# Tuning a minibinder against glycine cleavage system H protein

The target is bacterial glycine cleavage system H protein.

Target sequence: MKFTKDHEWVEITGNEAFVGITAYAAEALGDVVFVEIPDVGKTLKKGDSFAVVESVKAASDVYAPVSGEVIEANTDLSGAPETINAVPEAGGWIAKIKLSDVSELDALMDRAAYEDYLSTL

Starting binder sequence: SPVERMVELFDKLDAEEKRGFAEIVIKRQDRLERRLERLAREGSPEYDRVRGEYVNGLGVLLAFAARLEADGDRAAAERVARRYEEALGFARRQ

Structure prediction before any mutation:
């Protein structure tokens, strides 16, 4: 699993990846009430806002950690957005992306680096 | 239900937090309207699912307006009720 400084995670399988927000981000947001999932077929560039996670107290953009095409979106979040709070780094995935530039993974943090980054906040 | 969960969360909030949460719901309804117009224009298979989310939002707006009225926050209740009426009109035109 790879991570961004914006608290997104990426789980890679071949040239495809699941993307979501970290447990740290989900805890900081509080009770998640809406997730605006992306349209399937949308082309993303790294850093694009592609989803919104909204809690009782805030809305947060989710930024693409890598470039690619959205090939699947987690429609279960439409009816059960609290899944983000319960299992943020597993069943709480937001989108599946077909990677267009696998070299972009090299800039992402592993879990040890991400945990070190969190310790500075 | 989704509306029951939203009401349960709303009822735990103080007056200022309730107004803030109501604004989040109003802004979400605005975004869903823009998304529905785009999806309809494109003939997207996502239209029906997003329309379902929009209809759930009507239920939330109505429930929040009633609770703000019961709390005596008339200005906030009227703001949410007006947004509900506008959203209902949009939904009927779709």
């Amino acid at each position: 699993m790879k991570f961004t400084k914006d608290h997104e995670w990426v789980e890679i399988t071949g040239n495809e990846a699941f993307v979501g927000i970290t447990a740290y981000a989900a805890e900081a947001l509080g009770d998640v009430v809406f997730v605006e999932i992306p349209d399937v077929g949308k082309t993303l560039k790294k850093g694009d806002s592609f989803a919104v996670v909204e809690s009782v107290k805030a809305a947060s953009d989710v930024y693409a950690p890598v470039s690619g095409e959205v090939i699947e979106a987690n429609t279960d979040l439409s009816g059960a957005p609290e899944t983000i709070n319960a299992v943020p780094e597993a069943g709480g995935w937001i989108a599946k992306i077909k990677l267009s530039d696998v070299s972009e993974l090299d800039a992402l943090m592993d879990r040890a680096a991400y945990e070190d980054y969190l310790s500075t906040l | 239900s989704p509306v029951e969960r939203m009401v349960e969360l709303f009822d735990k909030l103080d007056a200022e937090e309730k107004r803030g949460f109501a604004e989040i719901v109003i802004k979400r309804q605005d975004r869903l309207e823009r998304r529905l117009e785009r999806l309809a224009r494109e003939g997207s298979p996502e239209y029906d699912r997003v329309r379902g989310e929009y209809v759930n939002g009507l239920g939330v707006l109505l429930a929040f307006a009633a609770r703000l009225e019961a709390d005596g926050d008339r200005a906030a209740a009227e703001r949410v009720a007006r947004r509900y009426e506008e959203a209902l009109g949009f939904a009927r035109r779709q």

All structures and binding outcomes here are computed predictions, with no laboratory measurements behind them.

## Step 1: R28V and E46F

In the starting binder, Arg28 in helix 2 rests against target Phe34, while Glu46 in helix 3 has no lasting target contact. What happens when both become hydrophobic?

Prediction: The pair is tolerated, performing about as well as the starting design, which remains the incumbent, or best design so far. Val28 touches target Phe34 and Glu54, and Phe46 reaches target Asp39 and Val40. Nearby packing is reshuffled, with target Phe34 gaining binder Leu32 but losing binder Met6 and Val25, so gains and losses may cancel.

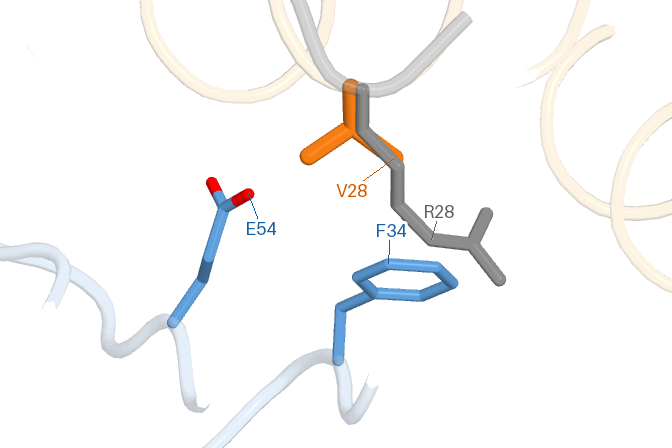
R28V beside target Phe34 and Glu54, with the old side chain gray, the new one orange and target residues blue. Only one of the repeated predictions is pictured each time, with dashes for its possible hydrogen bonds; some don't hold up in repeat predictions, and the text doesn't count them.

## Step 2: R5I

Binder Arg5, in helix 1, hydrogen-bonds to the backbone of target Val32 and lies against target Glu82, forming a salt bridge. How does isoleucine compare?

Prediction: R5I is inferior by the score and is dropped. Ile5 makes no stable target contact, and binder Leu9 parts from target Asp31. The site probably needs arginine's reach and hydrogen-bond donors.

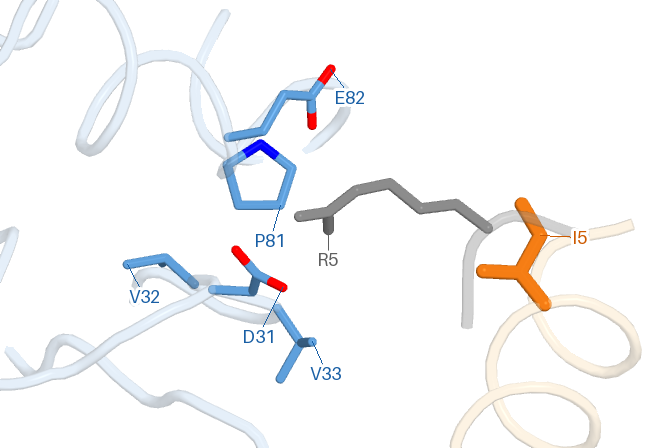
R5I with target Asp31, Val32, Val33, Pro81 and Glu82.

## Step 3: I24Y and R31L

On binder helix 2, Ile24 nestles against target Glu54, Lys57 and Ala58, and Arg31 forms salt bridges with target Glu36 and Glu54. What follows from enlarging the first and removing the second's charge?

Prediction: Together the substitutions are severely damaging, and neither is kept. The binder cannot be placed reliably on the target, so its new contacts are unknown. Added bulk, lost charge pairing or both could be responsible.

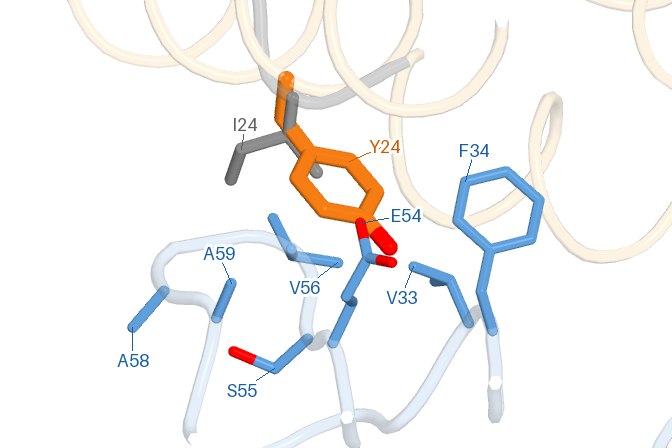
I24Y, with the variant overlaid on the earlier design's pose, among target Val33, Phe34, Glu54, Ser55, Val56, Ala58 and Ala59.

## Step 4: I24Y

What if binder Arg31 stays, and only Ile24, next to target Glu54, Lys57 and Ala58, becomes tyrosine?

Prediction: This variant is also far inferior by the score and is discarded. Its placement is again uncertain, so tyrosine alone is enough to unsettle the modelled complex. The ring is probably too large for the space that isoleucine fills.

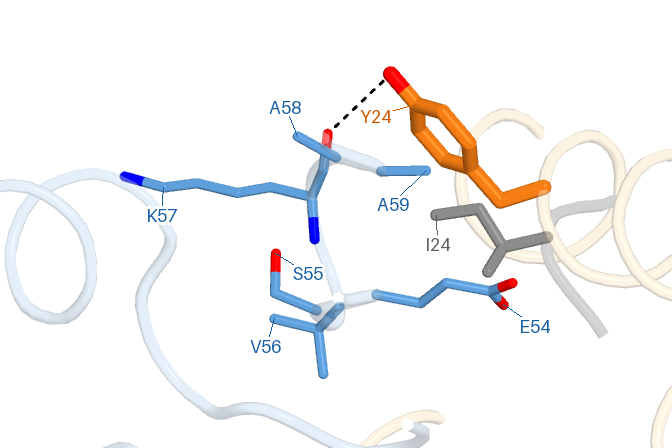
I24Y beside the target stretch from Glu54 to Ala59.

## Step 5: E8R and I26F

Neither Glu8 in binder helix 1 nor Ile26 in helix 2 consistently touches the target. What comes of reversing the charge of one and making the other aromatic?

Prediction: The pair is advantageous and enters the incumbent, although neither new side chain engages the target. Binder Arg35 gains a salt bridge to target Glu36, binder Glu46 meets the like-charged target Asp39, and binder Arg49 leaves target Thr75 and Ser78. The benefit appears indirect, perhaps through helix packing or a charge better suited to this acidic surface. Neither substitution can be credited alone.

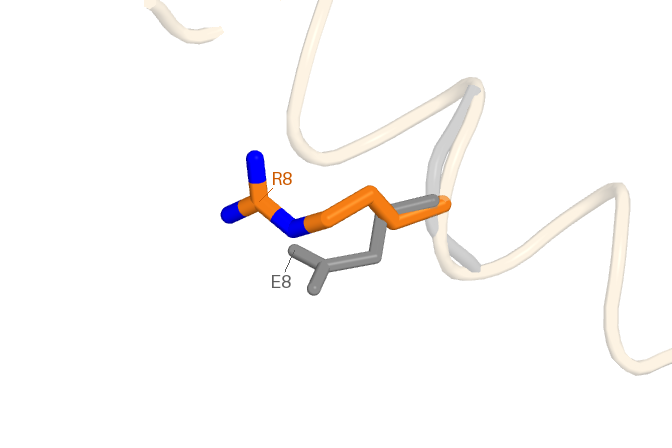
E8R, with no target residue near enough to be drawn.

## Step 6: R28M and R49W

Binder Arg28 now lies along target Phe34 and Glu54, and Arg49, in helix 3, touches target Ile37. How do large, uncharged side chains fare in their places?

Prediction: The combination is strongly damaging, so both arginines stay. Met28 retains only target Phe34, while Trp49 spreads across target Ile37, Thr75 and Ser78. Binder Arg35 also loses its bridge to target Glu36. Removing positive charge near an acidic patch may cost more than the extra packing returns, though the two effects cannot be separated.

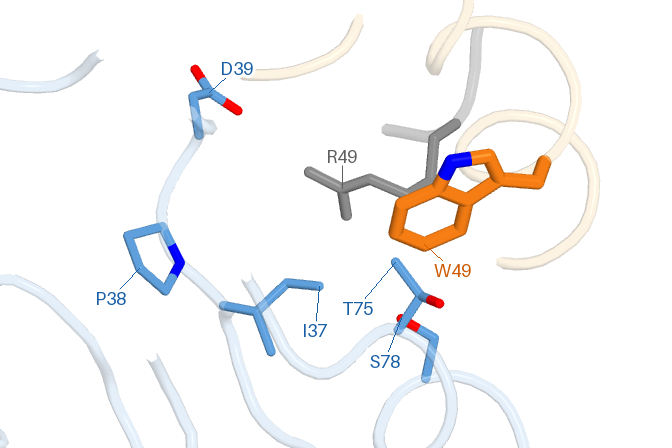
R49W with target Ile37, Pro38, Asp39, Thr75 and Ser78.

## Step 7: E53D

Glu53, in binder helix 3, touches target Ser78 and hydrogen-bonds to it. What does shortening this acid by one carbon do?

Prediction: E53D is superior by the score and is carried forward. Asp53 trades target Ser78 for Phe34. Binder Arg28 gains a salt bridge to target Glu54, while binder Pro2 and Leu32 meet target Gly79 and Glu36, respectively. The shorter side chain may let the whole binder settle more snugly.

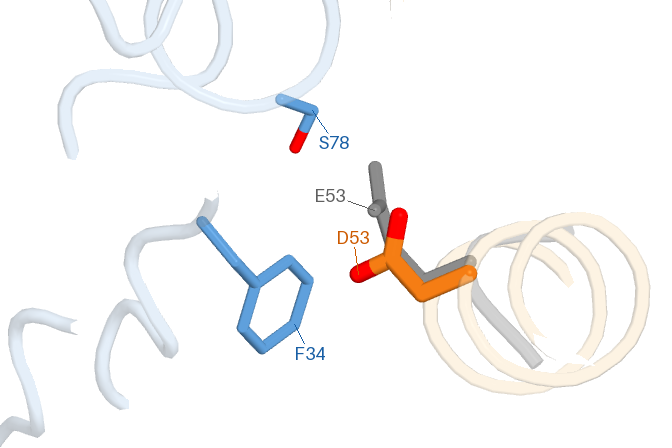
E53D with target Phe34 and Ser78.

## Step 8: R5K

Binder Arg5 still engages target Glu82 and the backbone of target Val32. What happens with lysine, which carries the same charge?

Prediction: R5K is highly damaging and is rejected. Lys5 keeps the salt bridge to target Glu82 but loses the packing there and the backbone hydrogen bond. Several contacts gained in the previous step also vanish. Since isoleucine falls short too, the likely requirement is arginine's flat, hydrogen-bonding guanidinium group, which offers more than charge.

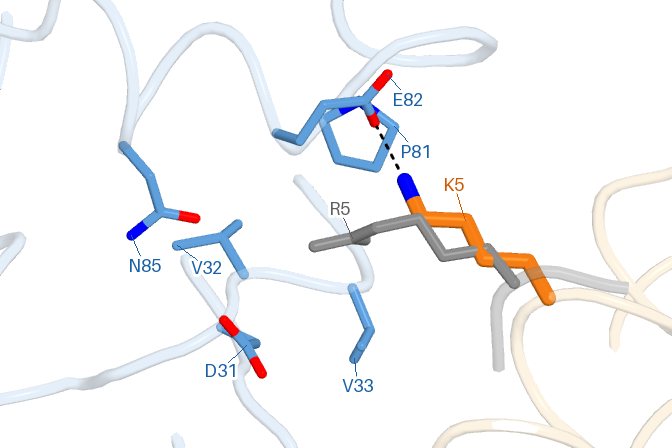
R5K among target Asp31, Val32, Val33, Pro81, Glu82 and Asn85.

## Step 9: R31L

Binder Arg31 bridges target Glu36 and Glu54 and also touches target Val52. How does leucine fare here with binder Ile24 left intact?

Prediction: By the score, the variant is far inferior, and the incumbent stands. Leu31 lies against target Phe34 and Glu36, and the binder shifts position. Binder Lys27 picks up a salt bridge to target Glu54, but binder Ile24 loses target Lys57 and Ala58. Arg31 probably holds helix 2 in register by pairing with both acids.

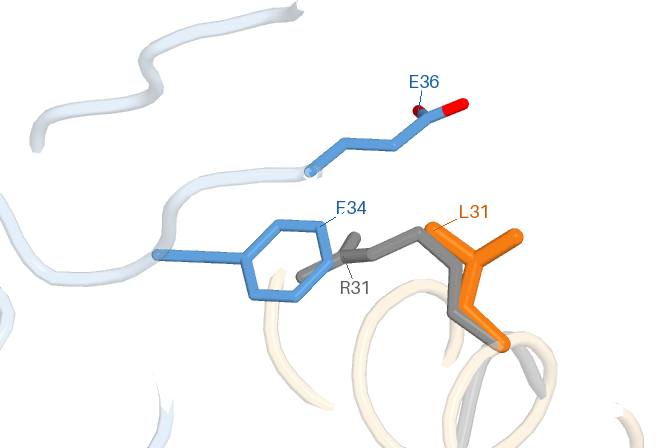
R31L near target Phe34 and Glu36, with the old binder overlaid on the new pose.

## Step 10: F21L

Phe21, in binder helix 2, covers target Val33 and Val56. What is the effect of a smaller hydrophobic side chain?

Prediction: The effect is severely damaging, so Phe21 is retained. Leu21 reaches only target Val56, and binder Ile24 slips away from target Lys57 and Ala58. Spanning both valines seems to take the breadth of the aromatic ring.

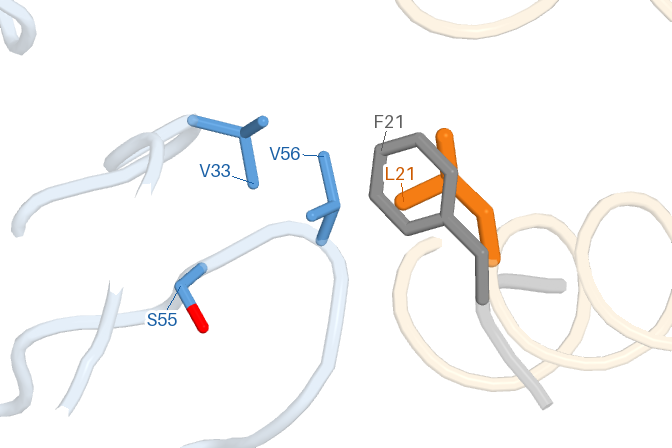
F21L with target Val33, Ser55 and Val56.

## Step 11: R49A

The only regular partner of binder Arg49 is target Ile37. What happens when the arginine is trimmed to alanine?

Prediction: R49A is much inferior by the score and is set aside. Ala49 has no persistent target contact, and binder Pro2 and Ile24 lose packing too. Arginine's long chain may prop up the binding orientation, and its charge may complement the acidic surface.

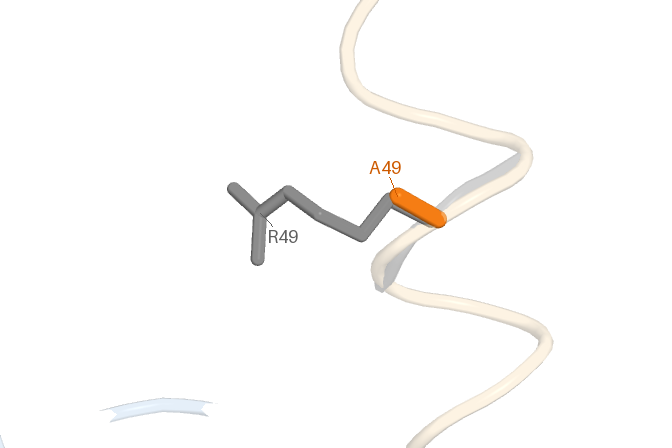
R49A, with the old binder superimposed on the new pose and no target residue close enough to show.

## Step 12: R35K

Arg35, in binder helix 2, forms salt bridges with target Glu36 and Asp39 and hydrogen-bonds to the backbone of target Ile37. How does lysine perform in this role?

Prediction: The exchange is strongly damaging and is not adopted. Lys35 sustains none of these contacts, and binder Arg28 loses its bridge to target Glu54. A single amino group probably cannot serve several partners as a guanidinium can.

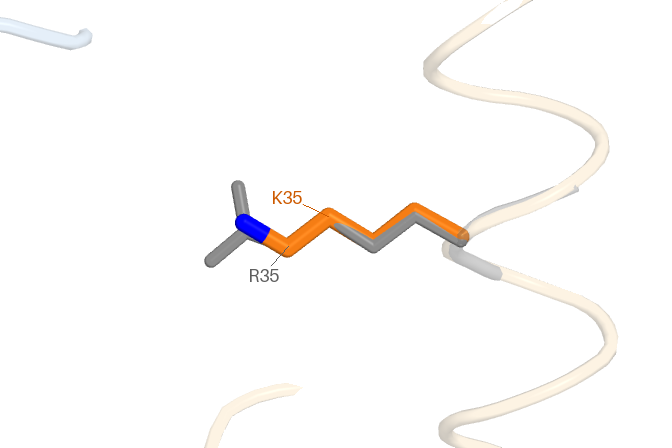
R35K, with the old binder overlaid on the new pose and no target residue within drawing range.

## Step 13: P2T

Pro2, at the start of binder helix 1, sits against target Gly79. What does polar threonine do here?

Prediction: P2T is damaging, and proline stays. Thr2 only grazes target Gly79. Proline's rigid ring may fit better against the backbone that glycine leaves exposed.

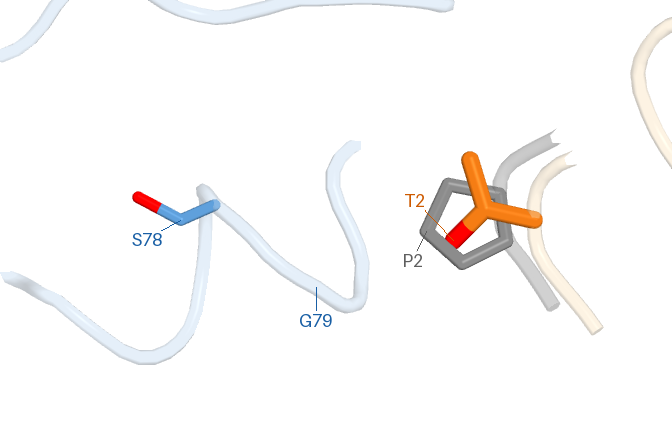
P2T beside target Ser78 and Gly79.

## Step 14: L32E and R35K

On binder helix 2, Leu32 touches target Glu36, and Arg35 engages target Glu36, Ile37 and Asp39. What happens when a new glutamate accompanies the lysine?

Prediction: The double substitution is far inferior by the score, leaving the incumbent unchanged. Neither new residue holds a target contact. Glu32 may be repelled by target Glu36, but R35K already causes a large loss alone, so the glutamate's share is unclear.

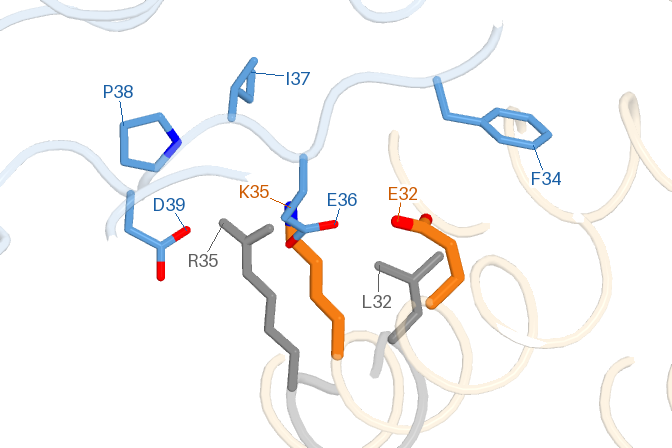
R35K and L32E with target Phe34, Glu36, Ile37, Pro38 and Asp39.

## Step 15: M6Q

Met6, in binder helix 1, leans on target Val33. How does glutamine, similar in length but polar, compare?

Prediction: M6Q is advantageous and joins the incumbent. Gln6 still touches target Val33. Binder Arg5 loses its salt bridge to target Glu82 while keeping its packing and backbone hydrogen bond, which suggests that this bridge is dispensable. The contacts do not explain the improvement.

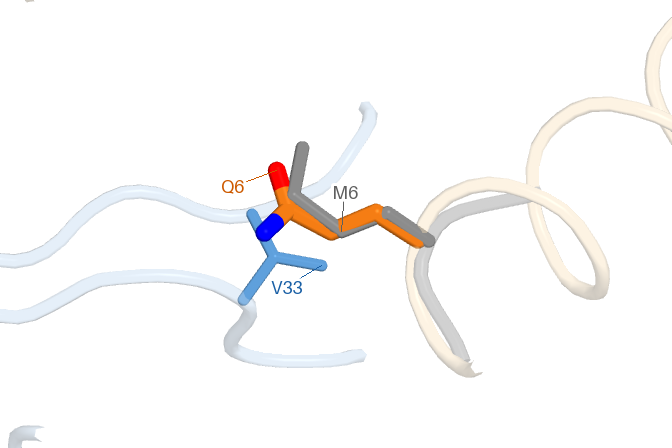
M6Q next to target Val33.

## Step 16: E46D

Binder Glu46 lies against target Asp39, bringing negative charges together. What changes with a shorter acid?

Prediction: E46D is tolerated, about level with the incumbent, and Glu46 is kept. Asp46 hydrogen-bonds to the backbone of target Val40 but no longer packs against target Asp39, whose charge remains close. One contact may simply replace another without relieving the repulsion.

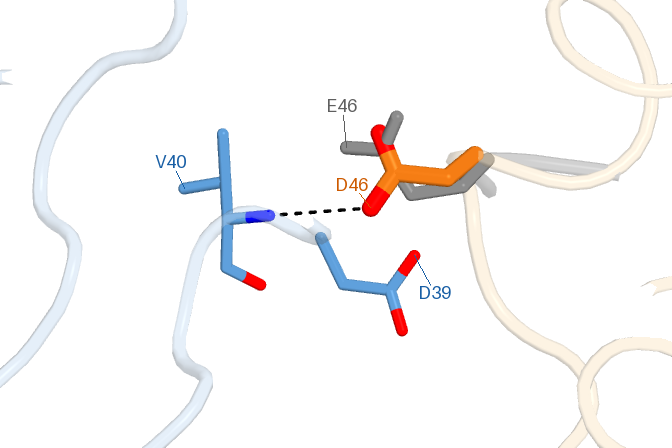
E46D with target Asp39 and Val40.

## Step 17: L39H

Leu39, in binder helix 2, only brushes target Asp39. What comes of placing histidine there?

Prediction: L39H is inferior by the score and is left out. His39 hydrogen-bonds to target Asp39, and binder Gln6 to the backbone of target Val33. Target Phe34 exchanges binder Leu32 and Asp53 for Gln6 and Val25, and binder Arg28 loses its bridge to target Glu54. The new bonds may come at the expense of a better overall fit.

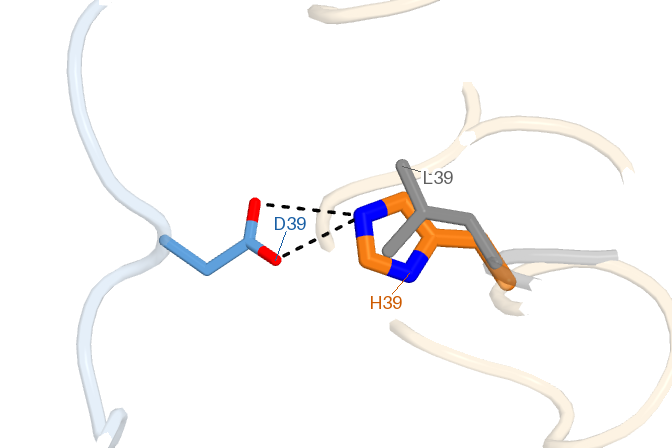
Binder L39H beside target Asp39.

## The final design: M6Q, E8R, I26F and E53D

The overall best is the incumbent from step 15. It is far superior to the starting design by the score, and its interface is predicted with confidence.

Final binder sequence: SPVERQVRLFDKLDAEEKRGFAEIVFKRQDRLERRLERLAREGSPEYDRVRGDYVNGLGVLLAFAARLEADGDRAAAERVARRYEEALGFARRQ

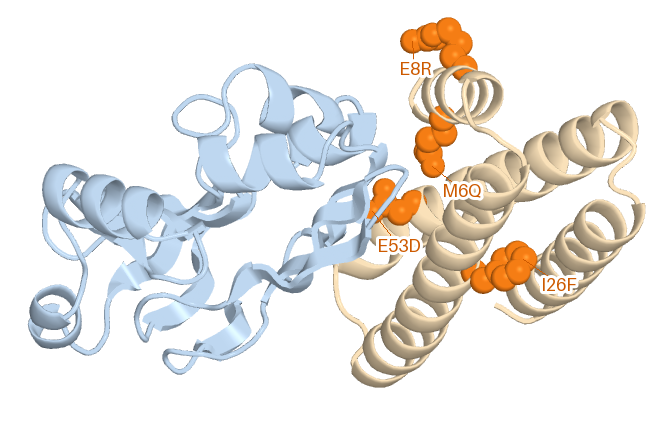
The whole final complex, with the target pale blue, the binder pale orange and side chains that differ from the start as orange spheres.

## What this target wants from a binder

The predictions favor arginines on binder helix 2 facing the target's acids: Arg28 with target Glu54, Arg31 with target Glu36 and Glu54, Arg35 with target Glu36 and Asp39, and Arg38, never varied here, with target Asp39. Where binder Arg5 and Arg35 also hydrogen-bond to the target backbone, arginine is strongly preferred to lysine.

They also favor closely fitted packing: the ring of binder Phe21 across target Val33 and Val56, compact Ile24 against target Glu54, Lys57 and Ala58, long Arg49 against target Ile37, and Pro2 at target Gly79. The shorter acid Asp53 suits the binder position beside target Phe34, and Gln6 the one beside target Val33. Binder Arg8 and Phe26 are favored as a pair, without direct contact.

The predictions argue against tyrosine's bulk at binder position 24, smaller side chains at 21 or 49, and hydrophobic replacements at 5 or 31. A new contact, such as that of binder His39, is best judged by what happens across the rest of the modelled interface.